# A nanobody against ferrous iron transport protein A

A surface that mixes aliphatic side chains with arginines poses an awkward chemical problem: a partner has to cover the greasy parts without stranding a charge away from water. That was the situation on ferrous iron transport protein A from Bacillota, the target of this nanobody. Every structure here was predicted, and every effect on binding was a computational judgement of the modelled interface, not a measurement.

Target sequence: MAGKTTLNNLPSGSFALVTEVLAEGLIRRRLLDLGLVPGTRVEVVRRSPAGDPTAFNIRGAIIALRKEVAGQVLVSPLGDEAAG

Starting nanobody: QVQLQESGGGLVQAGGSLRLSCTYSGQTGSIWLMGWFRQAPGKERETVATIDLSSGSTQYADAVKGRFTISRDNAKDTVYLEMNSLKPEDTAVYYCASVSSPRGEISQFNWGQGTQVTVSS

The two are predicted to dock like this:
Amino acid sequence: MAGKTTLNNLPSGSFALVTEVLAEGLIRRRLLDLGLVPGTRVEVVRRSPAGDPTAFNIRGAIIALRKEVAGQVLVSPLGDEAAG
Amino acid sequence: QVQLQESGGGLVQAGGSLRLSCTYSGQTGSIWLMGWFRQAPGKERETVATIDLSSGSTQYADAVKGRFTISRDNAKDTVYLEMNSLKPEDTAVYYCASVSSPRGEISQFNWGQGTQVTVSS
């Protein structure tokens, strides 16, 4: 069963589809405005060597999220082939 | 704010080489990652290469491995992309981007204006 995970658990260079955004309030609003909505493909660009933050590519926008925020975004991991 | 200025794009024949430059200035003290990204017509912007500014560690998209090299010059606050063995499918607008550590939960990040690279067959 392809398990759901959170955005902060994905390795660098991987892709995933957003399934749910758990964040609330202003953080939720900002994430949705950046295009983190269910069905959106996200690429994990690079994790900081310290392990936090992580840079993501969301519809061509590069953002860095702290692990606390990335942990509030549920995703389904994709294979590299799905990136096309 | 961080300002980014790309240069070095142009028209080149397949098999040729170009070097792109990106100079960054302004409030640069929290930048931890620099990268090159590209967007071909009708496609989303994709990652080409990144460099960690503290370690110098690099990462490349599979499509460019062995052909492109990202590097930096700390003294000039400049990141380079050496592009060799260019192919027509490398044709795109190339963007430099900087990624800063977030002060809160989500960072601001900056893009340059882009520089066109056109590879003719």

Numbering runs sequentially along each chain, not by an antibody scheme. Each round altered the best design so far, called the template. The first template had no reliably predicted position on the target.

## CDR2 and the middle of CDR3

Round 1 swapped T to G at position 50, in CDR2, and computed binding went down. Neither version docked convincingly, so no contact could explain the difference. The swap was dropped.

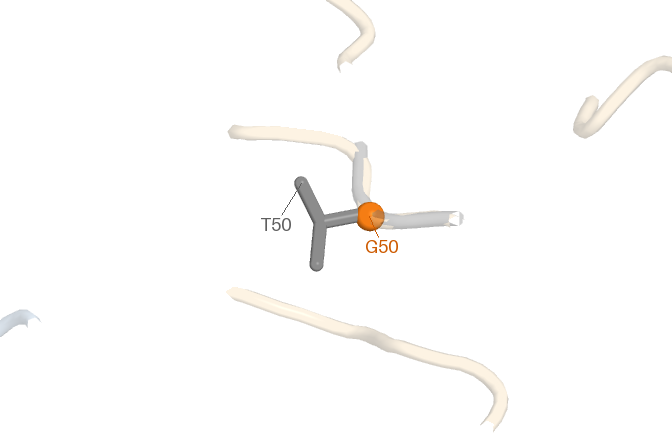
T to G at 50, old binder overlaid on the new pose, with no target residue close enough to draw; close-ups show old side chains gray, new ones orange and target residues blue. Only one of the repeated predictions is pictured each time, with dashes for its possible hydrogen bonds; a bond that most other predictions lack is treated as absent in the text.

Round 2 changed S to I at position 107, in CDR3, and the result was expected to be a much stronger binder. A credible complex appeared, with I107 lying against the target's P53 and A64 and making a main-chain hydrogen bond with A64. Isoleucine probably suited these small nonpolar partners, and its branched side chain favors an extended backbone. This became the template.

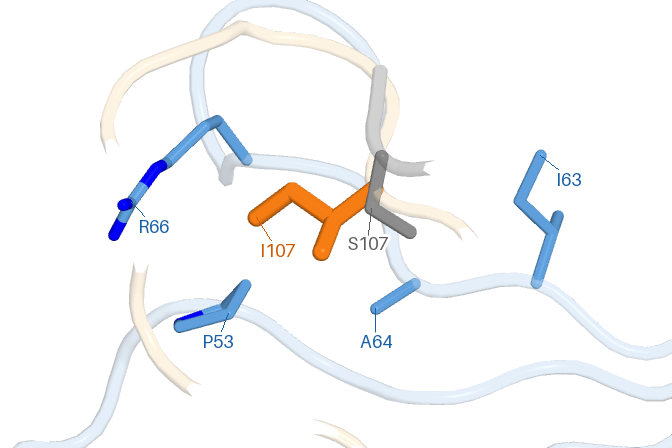
S to I at 107, with target P53, I63, A64 and R66.

Round 3 paired S to G at position 55 with T to P at position 58, both in CDR2, and computed binding rose sharply. Position 55 made no lasting target contact either way, and 58 only grazed the target's R46. Elsewhere, binder Q108 settled against target I63, while binder S57 lost a hydrogen bond to R46. The contacts did not explain the gain; a reshaped loop might, but neither swap could be credited alone. Both joined I107 in the template.

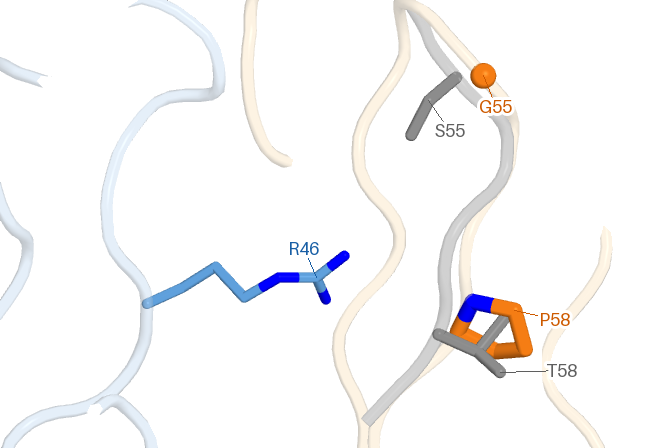
T to P at 58 and S to G at 55, with target R46.

In round 4, L to G at position 53 in CDR2 and R to G at position 103 in CDR3 left predicted binding about level. The leucine had no steady partner, and the arginine had only brushed target R66. Binder W32 shifted from target R46 and R47 toward T54, A55 and A64, and binder D52 left target P49. Both removed side chains seemed dispensable, but the template stayed.

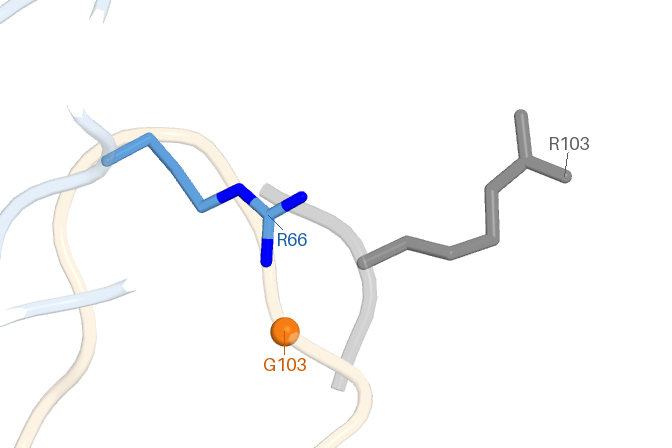
R to G at 103, with target R66.

Round 5 tried G to P at position 104, in CDR3, and computed binding fell steeply. The glycine backbone had hydrogen-bonded to target R66, which proline merely skimmed. Binder I106 picked up target L31, while Q108 lost I63. Proline lacks an amide hydrogen and cannot adopt many of glycine's angles, and either limitation could have cost the bond.

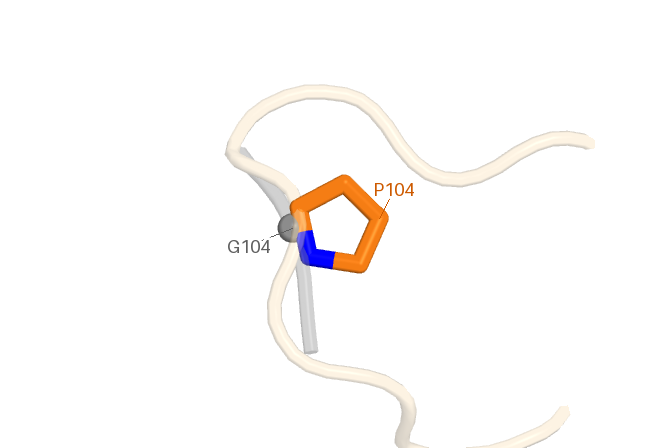
G to P at 104, with no target residue close enough to draw.

Round 6 combined T to Q at position 50 with I to P at position 107, giving what was expected to be a far weaker binder. The docking became unreliable. T50 had hydrogen-bonded to target R46, and I107 had provided both nonpolar contact and backbone pairing with target A64. Proline would be a poor fit for that pairing, although the longer glutamine may also have contributed.

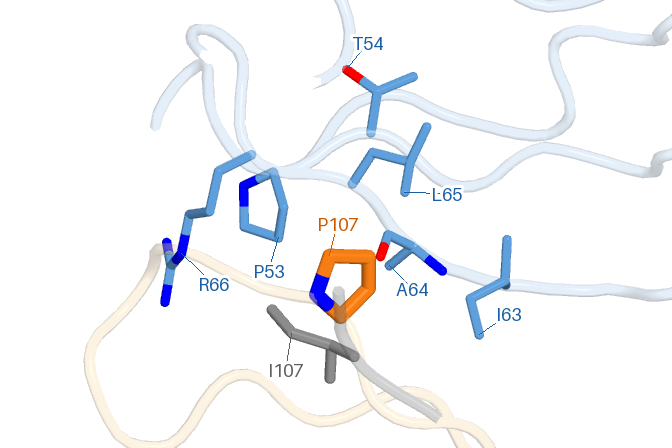
I to P at 107, overlaid on the earlier pose, with target P53, T54 and I63 through R66.

## CDR3 along the target's strands

For round 7, the swap was F to L at position 109, and computed binding dropped a long way. The phenylalanine had covered target A55, I62 and I63, all nonpolar strand residues; with leucine, no dependable complex formed in the prediction. Hydrophobicity alone was evidently not enough, and the ring's breadth probably mattered.

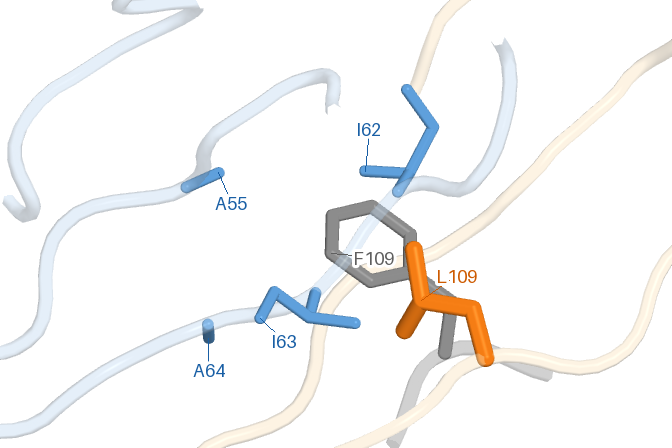
F to L at 109, with target A55, I62, I63 and A64.

Round 8 introduced P to L at position 102 and Q to F at position 108, with little change in expected binding. Position 102 kept its backbone hydrogen bond to target R66, and F108 rested on target I63 as glutamine had. Binder I106 traded target I63 for I27, and I107 lost its packing on A64. The added hydrophobic bulk brought no apparent benefit and was not kept.

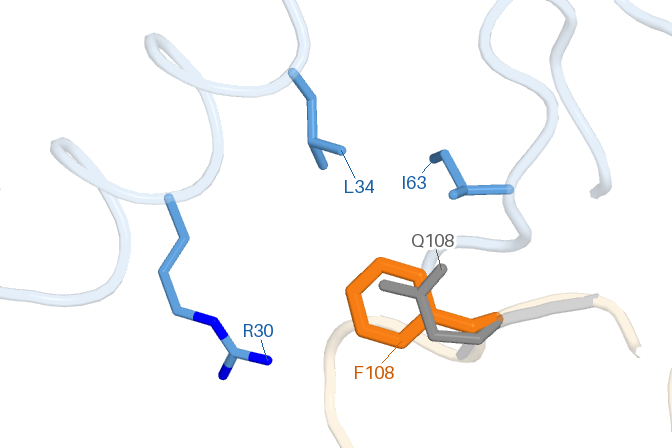
Q to F at 108, with target R30, L34 and I63.

Round 9 made P to L at position 102 alone, and computed binding again held steady. The backbone bond to target R66 survived, though binder I107 and Q108 lost their packing on target A64 and I63, respectively. Position 102 seemed to work through its main chain, and comparison with round 8 suggested that F108 was roughly neutral too. The template was unchanged.

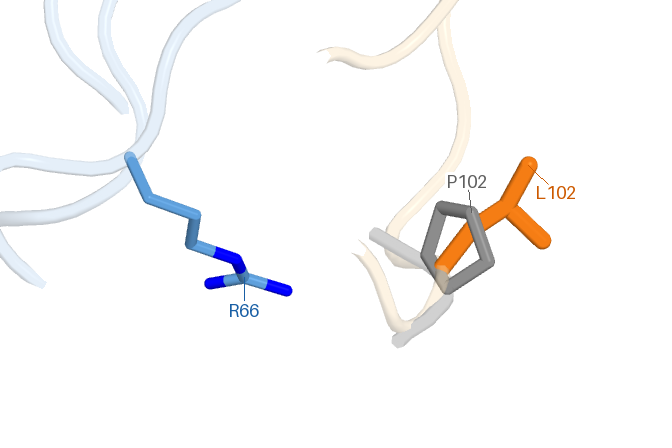
P to L at 102, with target R66.

## CDR1 and its neighbors around target R46

Round 10 swapped W to Y at position 32, in CDR1, and R to S at position 103; the variant was expected to bind much more weakly. It could no longer be placed with confidence. W32 had spread across target R46, R47, S48 and P53, where a broad indole suits both arginine and proline. Since round 4 had tolerated losing R103, the smaller ring was the likelier cause.

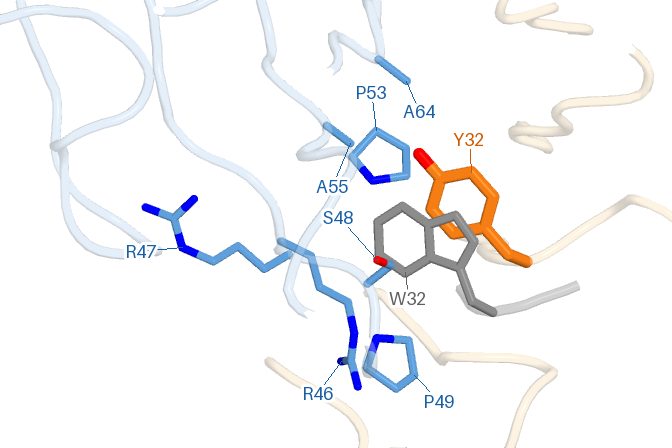
W to Y at 32, with target R46 through P49, P53, A55 and A64.

With round 11 came W to L at position 32 and G to N at position 104, and a large fall in computed binding. No trustworthy pose remained. Leucine could hardly match the indole's reach from target R46 to P53, while asparagine might have disturbed the backbone bond from position 104 to target R66. The two effects could not be separated.

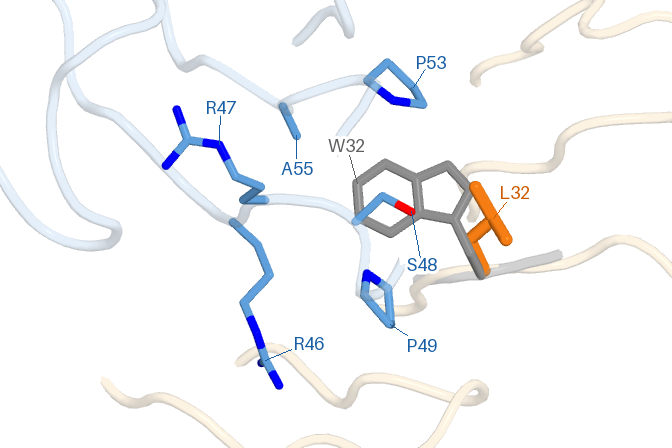
W to L at 32, overlaid on the earlier pose, with target R46 through P49, P53 and A55.

Round 12 made L to W at position 33 in CDR1 and I to W at position 51 in CDR2, and predicted binding was far weaker. L33 had leaned on target R46, which I51 only just reached, and the variant had no settled docking. Two indoles may have crowded the arginine or disrupted the nanobody's own loop packing.

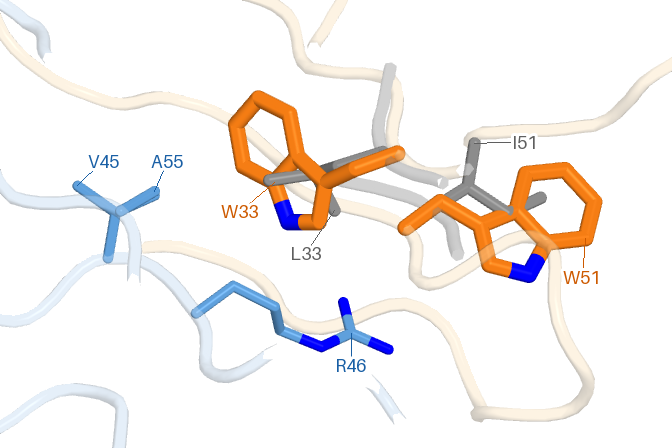
L to W at 33 and I to W at 51, overlaid on the earlier pose, with target V45, R46 and A55.

## CDR3 and CDR1 across the strand face

Round 13 reverted I to S at position 107, and computed binding went down heavily. Serine kept the main-chain bond with target A64 but gave up the packing on P53 and A64. Binder W32 and P102 found extra contacts, while binder R45, I106 and F109 lost target I62, I63 and A55, respectively. Backbone pairing apparently needed a nonpolar side chain to hold the surrounding interface in place.

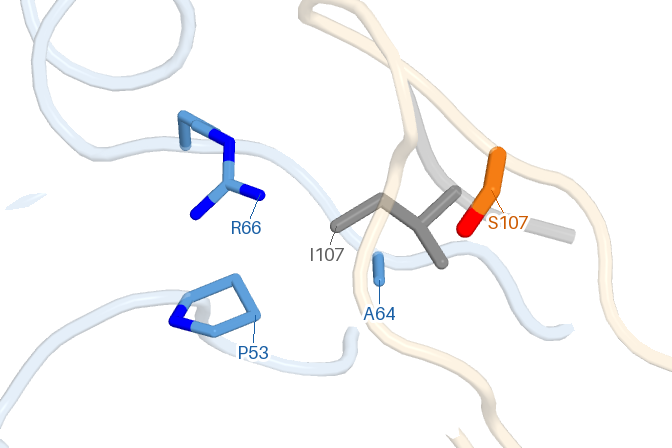
I to S at 107, with target P53, A64 and R66.

Round 14 tested L to I at position 33 with I to Y at position 51, and this was expected to be a much weaker binder. The contacts of both positions with target R46 could no longer be assigned, because the pose was uncertain. As in round 12, position 51 had received an aromatic ring, a plausible shared cause, but altered branching at 33 could also have mattered.

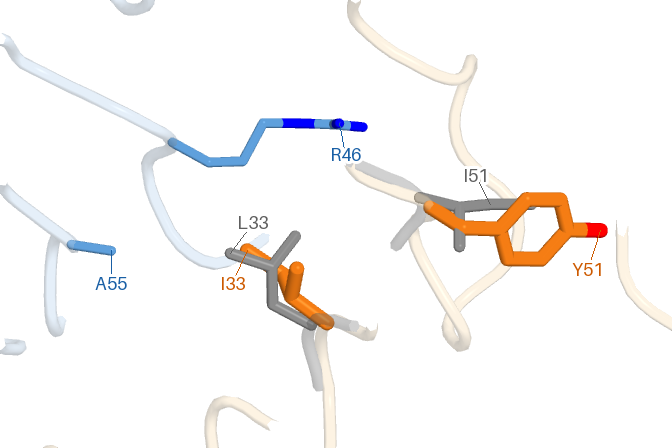
L to I at 33 and I to Y at 51, overlaid on the earlier pose, with target R46 and A55.

In round 15, S to D at position 30, in CDR1, made no real difference to computed binding. Neither residue held a target contact, so the new charge presumably found no partner among the target's arginines. It was not carried forward.

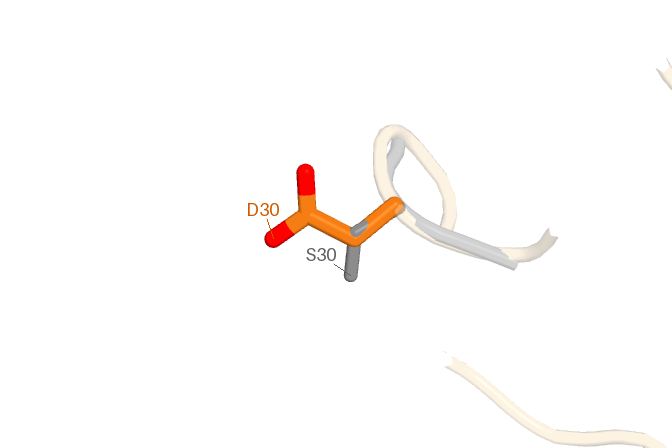
S to D at 30, with no target residue close enough to draw.

Round 16 joined I to S at position 107 with Q to R at position 108, and expected binding declined sharply. Serine again kept only the backbone bond with target A64. R108 reached target L34 as well as I63, and binder W32, V99 and P102 gained contacts. However, binder R45 left target G60 and I62, and binder Q59 lost its bond to target V45. Round 13 suggested that serine sufficed to explain the loss; arginine did not rescue it.

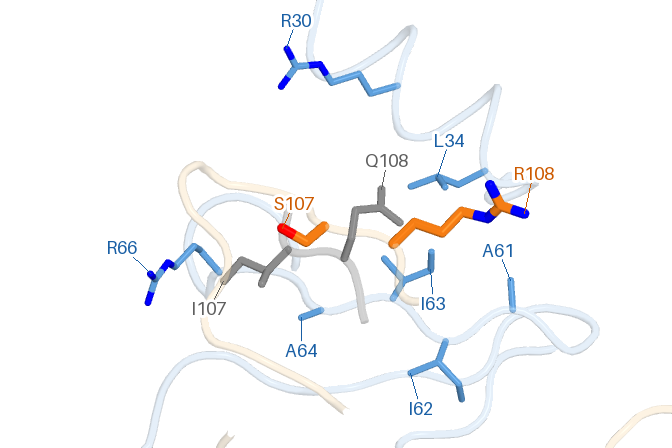
I to S at 107 and Q to R at 108, with target R30, L34, A61 through A64 and R66.

## CDR2 beside target R46 and P49

Round 17 changed S to D at position 54, and computed binding scarcely moved. Both residues sat at the fringe of target P49, which offers a carboxylate no charge partner. Binder D52 slipped off P49 and Q108 off target I63, at no evident cost. The template stood.

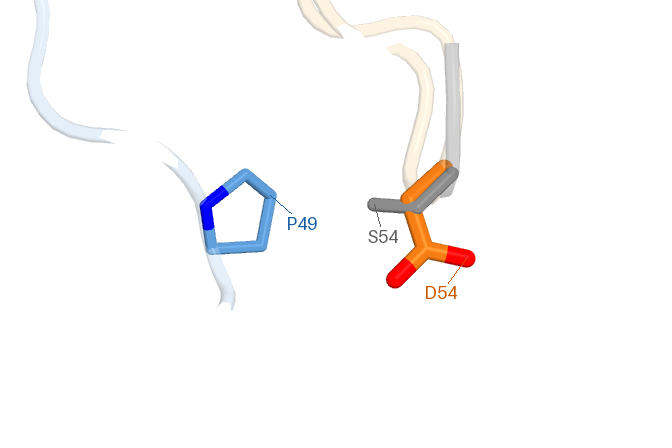
S to D at 54, with target P49.

Round 18 put S to G at position 57 in CDR2 alongside S to P at position 101 in CDR3, yielding a weaker predicted binder. G57 preserved the backbone bond to target R46, and P101 pressed on target P53, which serine had only grazed along with R66. Binder I106 gained target L31, but both I106 and Q108 lost I63. That shift may have outweighed the new packing, though neither swap was isolated.

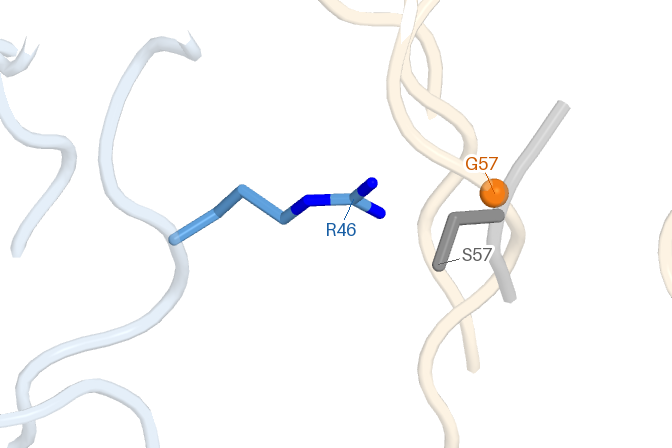
S to G at 57, with target R46.

Round 19 took W to Y at position 32 with S to Q at position 57, and computed binding plunged. The complex became too uncertain to show either the ring's contacts around target R46 and P53 or position 57's backbone bond to R46. Every variant lacking W32 had fared this way, implicating the tryptophan, although each carried a second swap.

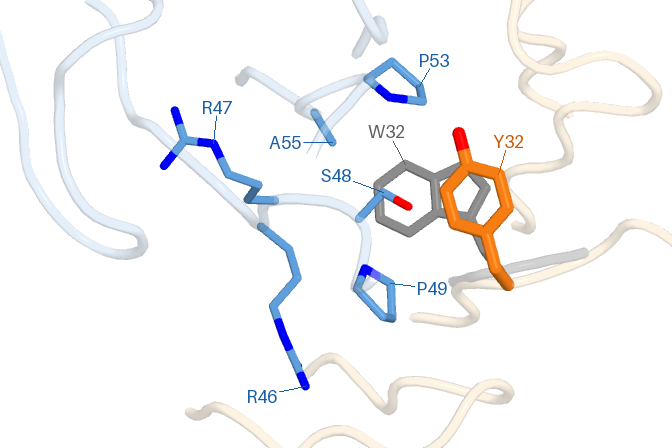
W to Y at 32, overlaid on the earlier pose, with target R46 through P49, P53 and A55.

## The whole interface

The best design was the template from round 3, carrying S to G at 55, T to P at 58 and S to I at 107. It had a confidently modelled interface and was expected to be a far stronger binder than the start.

Final nanobody: QVQLQESGGGLVQAGGSLRLSCTYSGQTGSIWLMGWFRQAPGKERETVATIDLSGGSPQYADAVKGRFTISRDNAKDTVYLEMNSLKPEDTAVYYCASVSSPRGEIIQFNWGQGTQVTVSS

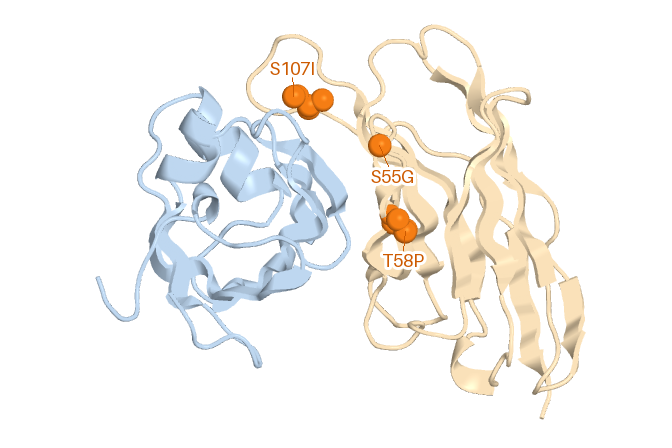
The final complex, target pale blue and binder pale orange, with side chains that differ from the start as orange spheres.

The predictions favored a CDR3 that paired its backbone with target A64 and R66, through binder positions 102, 104, 105 and 107, while covering the nonpolar surface nearby. The clearest preferences were isoleucine at 107 against target P53 and A64, phenylalanine at 109 over A55, I62 and I63, and glycine over proline at 104.

Around target R46, they favored keeping the binder's broad W32, aliphatic L33 and hydrogen-bonding T50 and Q59, with G55 and P58 retained as a pair. The framework also took part, though untested: binder F37, R45 and W111 covered target I62, and binder E44 formed a salt bridge with target R59.

Binder positions 30, 53, 54, 102, 103 and 108 tolerated the swaps that came out level, but gained nothing from them. The predictions argued against serine at 107, a smaller side chain at 109 and proline at 104. Less certainly, because those swaps came in pairs, they also disfavored proline at 107, shrinking W32 and placing an aromatic ring at 51.